The starting design was an 87-residue helical minibinder modelled against a (2Fe-2S)-binding protein from Pseudomonadota. Every structure and outcome described here was computed, and none was measured.

Target sequence: MPTVVFTDPQGTEHRVEAPSGRSLMKIAVDHGVPGILGDCGGACSCATCHGYVDPAFAERLPARTETEEFMLEGVPDLRATSRLCCQLRMAPELDGIRIQLPDEQV

Starting design: SKKRILRRYIAEYLSVIWQLLEKYLNDPDDSEEILRLAYEAEDYIEEIEEMVENTPLSDRELRRIYRILYKFERRIRKIIIEVRRNQ

In silico complex, binder last:
């Protein structure tokens, strides 16, 4: 079973099993990982799922769409490693992917 | 709390923005739906601005919310103008 590691804003790591094909945002919300807003009900399009992806995985990620790039302009502390986790789905090549969650969403 | 409700409205606003951009980029000829989403986004801006006035927020929080609203508001307006010119 692939896993994803979320580091929450307090520095705590949450290693979560993530079946292939599942949205990483949905996985984090369902597991109760601090730093992703559960108030949007896990909606994949609300853009409240900002995270910093470990650069070691950068080339394995799907390219950002124009829409994701535009939405990312509105997140706090945008970085080169910023992605919206709702745009990332677990796959075998992403097993062990590490994501740092920001201090604030939106 | 008022902050939690405000964050929910901001999330809904961003969801509408995302739908608008997807529609505009992938199906630009669907002017009716694009304008509907754009006007819905503008309605959210007005609602959020009213909520901000009634919610105790720090200066940092205020600047962040308005940065988000105004950045997307400019894009929404450009989309509306372009779509209406082509009608």
């Amino acid at each position: 079973m692939p896993t994803v590691v979320f580091t929450d804003p307090q520095g705590t790591e949450h290693r979560v099993e993530a079946p292939s094909g599942r949205s990483l945002m949905k996985i984090a919300v369902d597991h109760g990982v601090p730093g992703i807003l559960g108030d949007c009900g896990g909606a994949c399009s609300c853009a409240t799922c900002h995270g910093y992806v470990d650069p070691a995985f950068a080339e394995r990620l799907p390219a950002r769409t124009e829409t994701e790039e535009f939405m990312l302009e509105g997140v706090p502390d945008l970085r080169a490693t910023s992605r919206l986790c709702c745009q990332l789905r677990m796959a075998p090549e992403l097993d062990g992917i590490r994501i740092q969650l920001p201090d604030e969403q939106v | 709390s008022k902050k939690r409700i405000l964050r929910r409205y901001i999330a809904e606003y961003l969801s509408v923005i995302w739908q608008l951009l997807e529609k505009y980029l992938n199906d630009p000829d669907d002017s009716e739906e694009i304008l509907r989403l754009a006007y819905e986004a503008e309605d959210y801006i007005e609602e959020i601005e009213e909520m901000v006035e009634n919610t105790p927020l720090s200066d940092r929080e205020l600047r962040r919310i308005y940065r988000i609203l105004y950045k997307f508001e400019r894009r929404i307006r450009k989309i509306i103008i372009e779509v209406r010119r082509n009608q």

Binder helices 1 and 3 faced the target. On helix 1, R4 and R8 met target D39, while L14, I17 and W18 gathered around target M71, and L21, E22 and L25 followed the target helix bearing E66, T67 and F70. On helix 3, F72 and R75 lay against target F70, R64 and I68 reached target V106, and R60 formed a salt bridge with target E104.

All mutations were in the binder. Each variant was built on and compared with the baseline, meaning the best design up to that point.

## Variant 1: E22→I

E22→I underperformed the starting design in silico. The glutamate on helix 1 had rested against target T67 and hydrogen-bonded to it, a bond that an isoleucine side chain cannot make. The variant could not be placed reliably on the target, so its contacts were unknown.

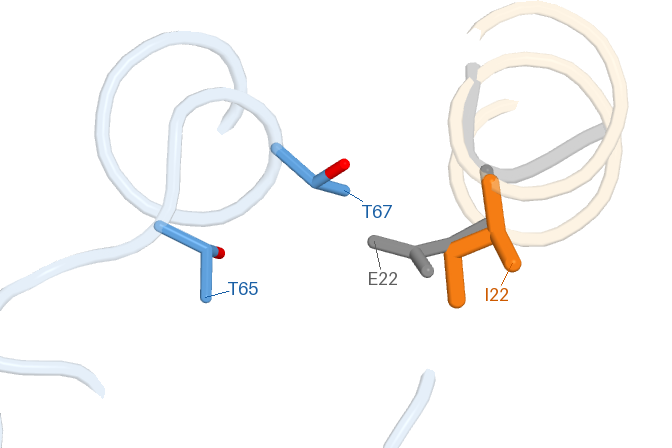
E22→I beside target T65 and T67, with the old side chain in gray, the new one in orange and target residues in blue. Each close-up shows one of several predicted models, with close polar atoms joined by dashes; the discussion ignores those that don't recur across predictions.

## Variant 2: F72→Y

F72→Y performed on a par with the baseline in silico and was not kept. On helix 3, tyrosine still covered target F70 and M71 and added a hydrogen bond to the M71 backbone, but no longer reached target G74. Binder R7 gained target L37, while I10 and R64 lost their packing against target V106, so gains and losses may have cancelled.

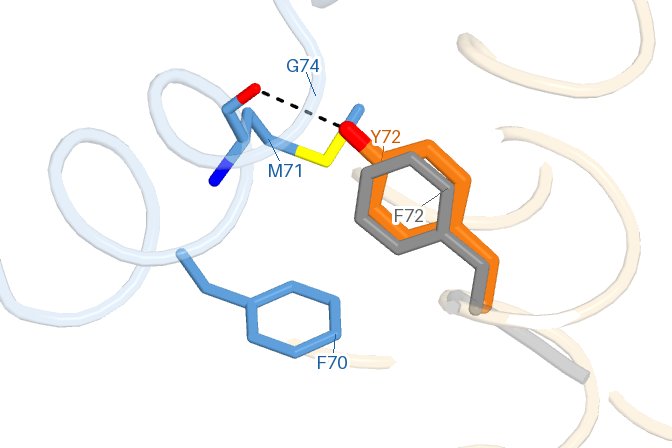
F72→Y with target F70, M71 and G74.

## Variant 3: E22→V

With E22→V, the design underperformed in silico. Valine is short and nonpolar, and could not reproduce the hydrogen bond to target T67. That loss may have contributed, although no dependable model of the complex emerged.

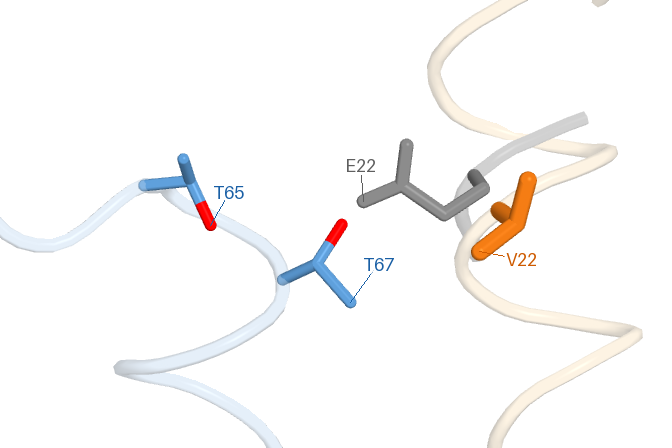
E22→V near target T65 and T67.

## Variant 4: E22→Q

E22→Q also underperformed in silico, again leaving the binder's placement uncertain. Glutamine resembles glutamate in size and could in principle still hydrogen-bond to target T67. Taken together, the three replacements suggested that the charged carboxylate itself mattered.

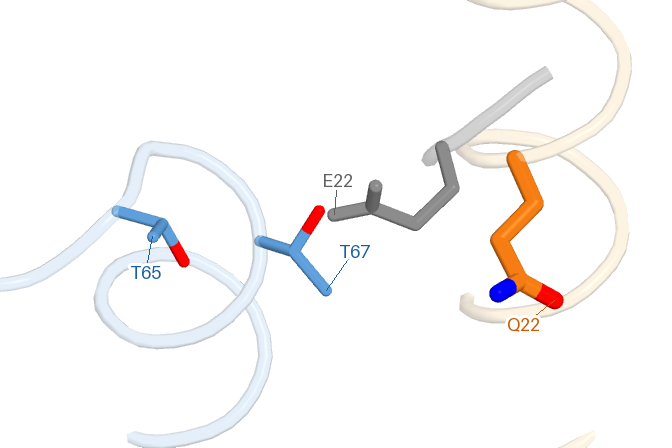
E22→Q near target T65 and T67.

## Variant 5: A11→I + L25→F

A11→I + L25→F outperformed the starting design in silico and became the baseline. On helix 1, A11 had only grazed target C40, C46 and T48, whereas isoleucine packed against target D39. Farther along, F25 kept leucine's contact with target E66 and added T67, while binder I10 lost target V106. The larger nonpolar side chains probably filled the interface better, but neither was tested alone.

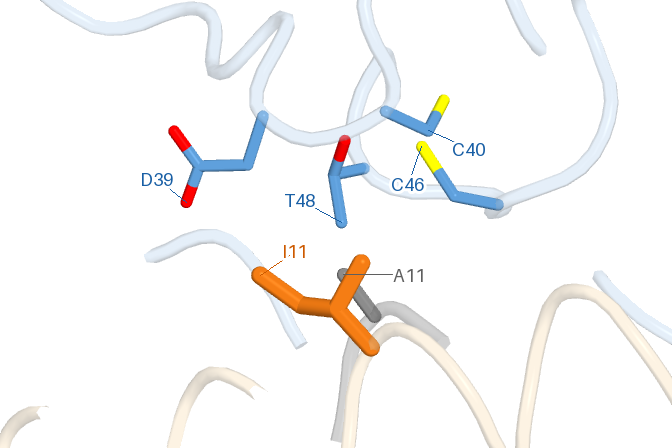
A11→I with target D39, C40, C46 and T48.

## Variant 6: I68→M

I68→M outperformed the baseline in silico and was carried forward. The isoleucine on helix 3 had leaned on target V106, while methionine merely brushed target G74, and binder R64 gained contact with target P76. A flexible, unbranched side chain may have let the helix settle, but the contacts did not clearly explain the gain.

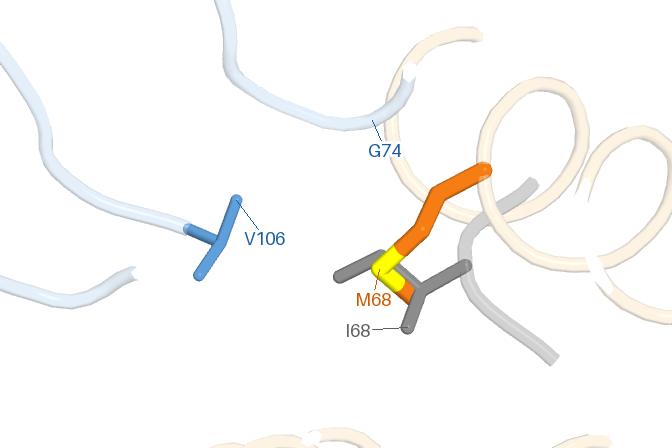
I68→M with target G74 and V106.

## Variant 7: W18→Y + F72→V

The pair W18→Y + F72→V underperformed in silico. In the baseline, W18 spanned target C44, S45, T67, M71, L84 and Q87; tyrosine retained S45 and T67 and hydrogen-bonded to Q87. V72 held target F70 but gave up M71 and G74. Binder I17 and L21 also lost target M71, and L14 lost target V106. Thinner nonpolar cover around M71 was a plausible cause, though the two mutations' shares were unresolved.

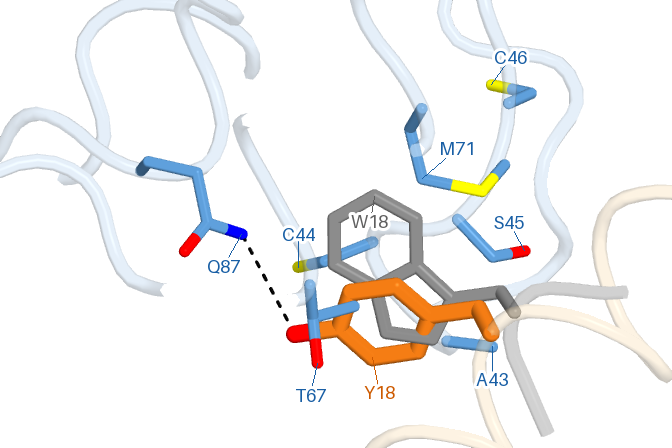
W18→Y among target A43, C44, S45, C46, T67, M71 and Q87.

## Variant 8: S15→D + R60→V

In silico, S15→D + R60→V underperformed the baseline. S15 on helix 1 had hydrogen-bonded with target S45, and R60 on helix 3 had formed salt bridges with target D77 and E104. Neither replacement kept a consistent contact. Both also shifted the binder's charge in the negative direction, which probably suited this acidic surface poorly.

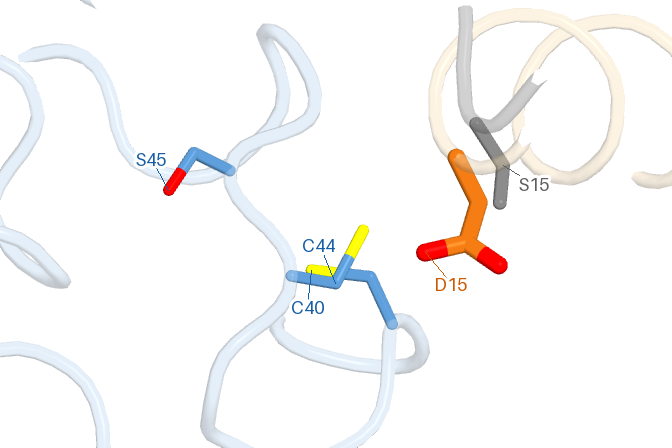
S15→D with target C40, C44 and S45.

## Variant 9: M68→Y

M68→Y underperformed in silico. Tyrosine pressed against target G74 and hydrogen-bonded to its backbone, where methionine had made only slight contact. However, binder F72 lost target G74, and I10 replaced L14 against target V106. The bulky ring may have made its contacts at its neighbours' expense.

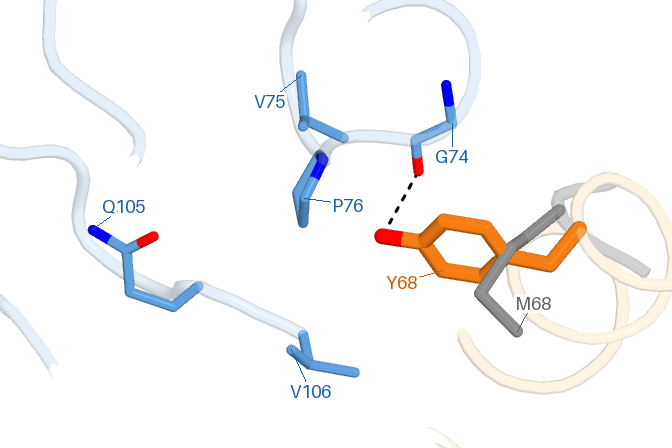
M68→Y with target G74, V75, P76, Q105 and V106.

## Variant 10: W18→F

W18→F roughly matched the baseline in silico, and tryptophan was retained. Phenylalanine kept only target T67 and M71 from tryptophan's broad footprint, and binder L14 lost target V106. This tolerance suggested that an aromatic ring against T67 and M71 supplied much of what the position needed.

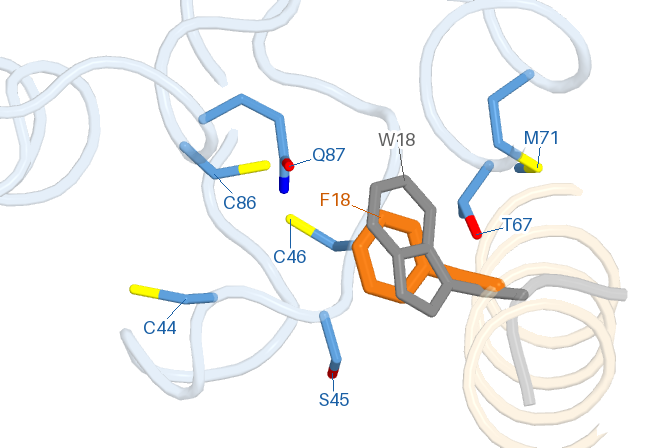
W18→F among target C44, S45, C46, T67, M71, C86 and Q87.

## Variant 11: S15→R + W18→R

S15→R + W18→R underperformed by a wide margin in silico. R15 scarcely reached target S45, losing serine's hydrogen bonds. R18 bonded to the backbone of target A43 and C44 and still lay against S45 and T67, but left M71, L84 and Q87. The new polar bonds apparently could not make up for the combined losses.

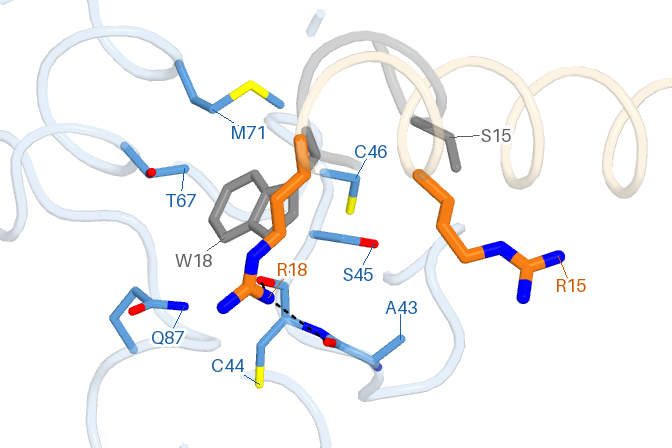
S15→R + W18→R with target A43, C44, S45, C46, T67, M71 and Q87.

## Variant 12: L14→F + K71→Y

Combining L14→F + K71→Y gave a design that underperformed in silico. On helix 1, F14 kept target C46 but exchanged M71 and V106 for D39 and C40. On helix 3, Y71 left target E73 for A47, M71, G74 and V106. The binder shifted, making new contacts elsewhere while its I17 and W18 lost target M71. The two added rings may have been too bulky for the original fit.

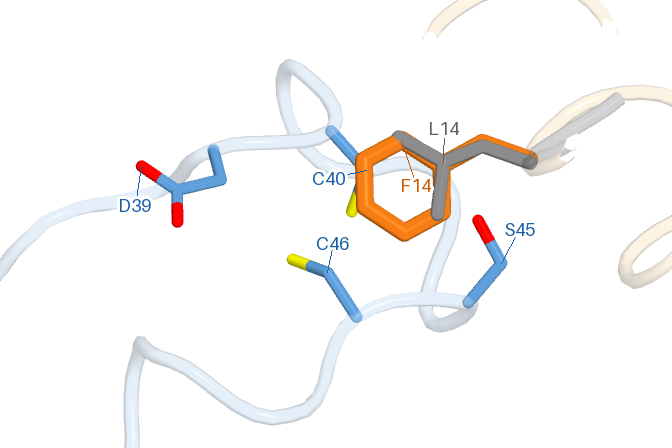
L14→F with target D39, C40, S45 and C46, the old binder laid onto the new pose.

## Variant 13: E22→R + F72→I

E22→R + F72→I strongly underperformed in silico. One mutation reversed the charge beside target T67, and the other removed the ring covering target F70, M71 and G74. No trustworthy placement was obtained, as with the earlier E22 replacements, so the part played by I72 remained unclear.

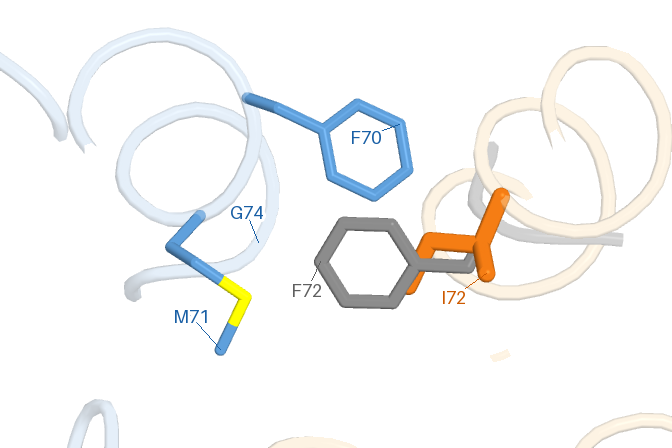
F72→I with target F70, M71 and G74.

## Variant 14: W18→R + R60→E

With W18→R + R60→E, the design underperformed severely in silico. The complex was too uncertain for new contacts to be assigned. Likely liabilities were the loss of the ring against target M71 and a negative charge where R60 had paired with target D77 and E104.

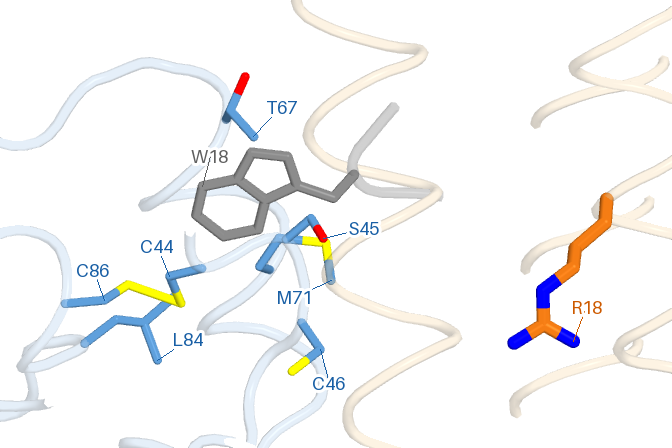
W18→R with target C44, S45, C46, T67, M71, L84 and C86, the variant laid onto the earlier design's pose.

## Variant 15: L21→A

L21→A outperformed by a large margin in silico and became the baseline. The leucine on helix 1 had touched target T67, F70 and M71, and alanine kept the first two. Binder F25 gained packing against target F70 and R64 against target E104, while R75 took over from K71 at target E73. Removing bulk probably allowed the surrounding side chains to sit more snugly.

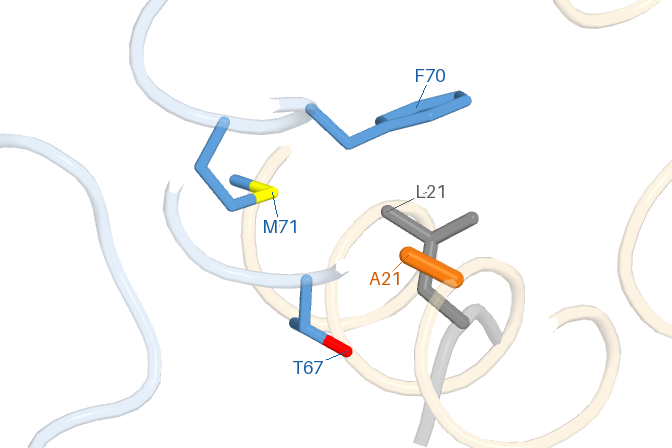
L21→A facing target T67, F70 and M71.

## Variant 16: L14→D

L14→D greatly underperformed the new baseline in silico. Leucine had packed against target C46 and V106, whereas aspartate lay against target A47 and hydrogen-bonded to its backbone. That bond probably could not repay the cost of placing a charge in a largely nonpolar site.

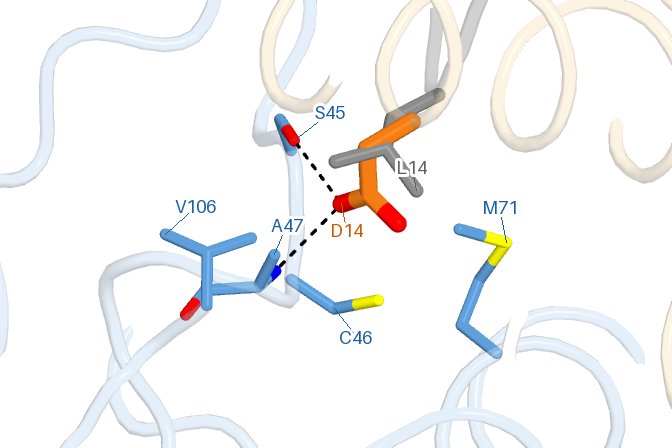
L14→D with target S45, C46, A47, M71 and V106.

## Variant 17: W18→R + R75→E

W18→R + R75→E underperformed in silico. Of tryptophan's partners, R18 retained only target S45 and M71. On helix 3, E75 still touched target F70 but lost arginine's salt bridge to target E73. Reduced packing, repulsion between like charges, or both could have been responsible.

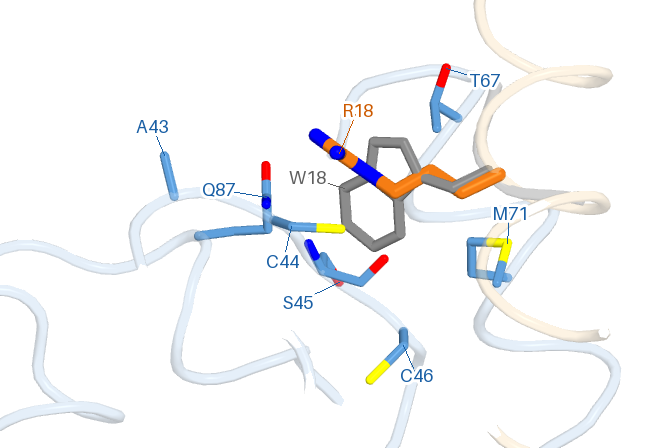
W18→R among target A43, C44, S45, C46, T67, M71 and Q87.

## Variant 18: F25→V + M68→Q

In silico, F25→V + M68→Q underperformed substantially. Valine reached target E66 but not F70, and polar Q68 packed against target V106, which methionine had only skimmed. Binder L14 also lost its packing on target C46, as did R75 on target E73. Uncovering F70 may have been costly, but the mutations were not separated.

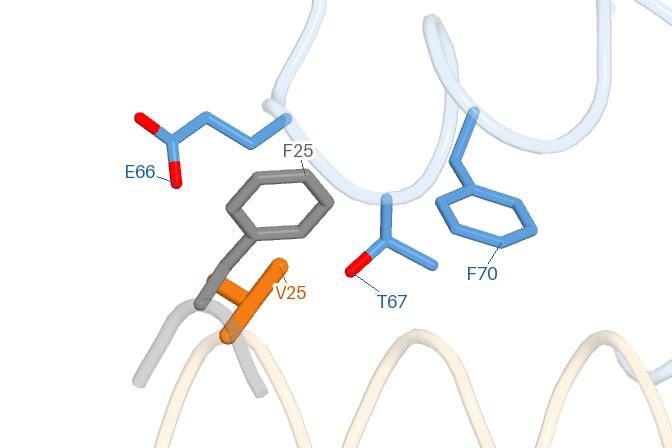
F25→V with target E66, T67 and F70.

## Variant 19: R75→L

R75→L left performance essentially unchanged in silico and was not adopted. Leucine preserved the packing against target F70 and E73 without the salt bridge, suggesting that this ion pair was dispensable.

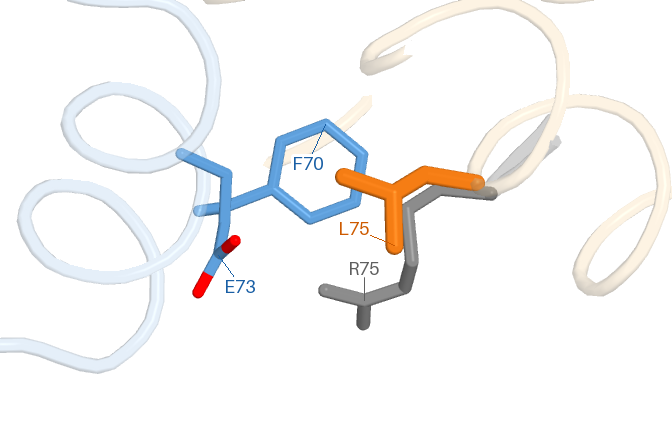
R75→L with target F70 and E73.

## The resulting design

The best design overall was variant 15, which carried A11→I + L21→A + L25→F + I68→M. It far outperformed the starting design in silico, and its interface was predicted with confidence.

Final sequence: SKKRILRRYIIEYLSVIWQLAEKYFNDPDDSEEILRLAYEAEDYIEEIEEMVENTPLSDRELRRIYRMLYKFERRIRKIIIEVRRNQ

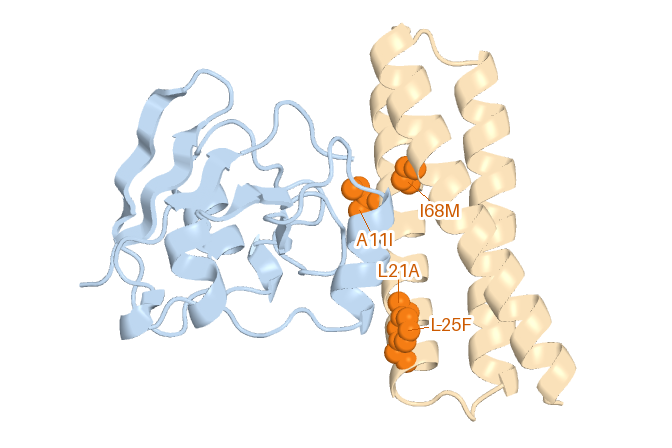
The whole final complex, with the target in pale blue, the binder in pale orange and the side chains that differ from the start as orange spheres.

The predictions favored a binder that covered target T67, F70 and M71 and the neighbouring C46 loop with mostly nonpolar side chains. On helix 1, this meant leucine at 14, tryptophan or phenylalanine at 18 and a small alanine at 21, with glutamate at 22 to hydrogen-bond to target T67. Isoleucine at 11 and phenylalanine at 25 were favored as a pair. On helix 3, methionine was preferred at 68, while 72 accepted phenylalanine or tyrosine and 75 accepted arginine or leucine. Keeping binder S15 beside target S45 and R60 beside target E104 was supported only by combined mutations.

The predictions disfavored replacing binder E22, placing aspartate at 14 or tyrosine at 68, and every combination containing arginine at 18 or lacking a ring at 72. An added hydrogen bond did not by itself improve predicted binding, which appeared to depend more on side chains sized to let both helices fit against the target.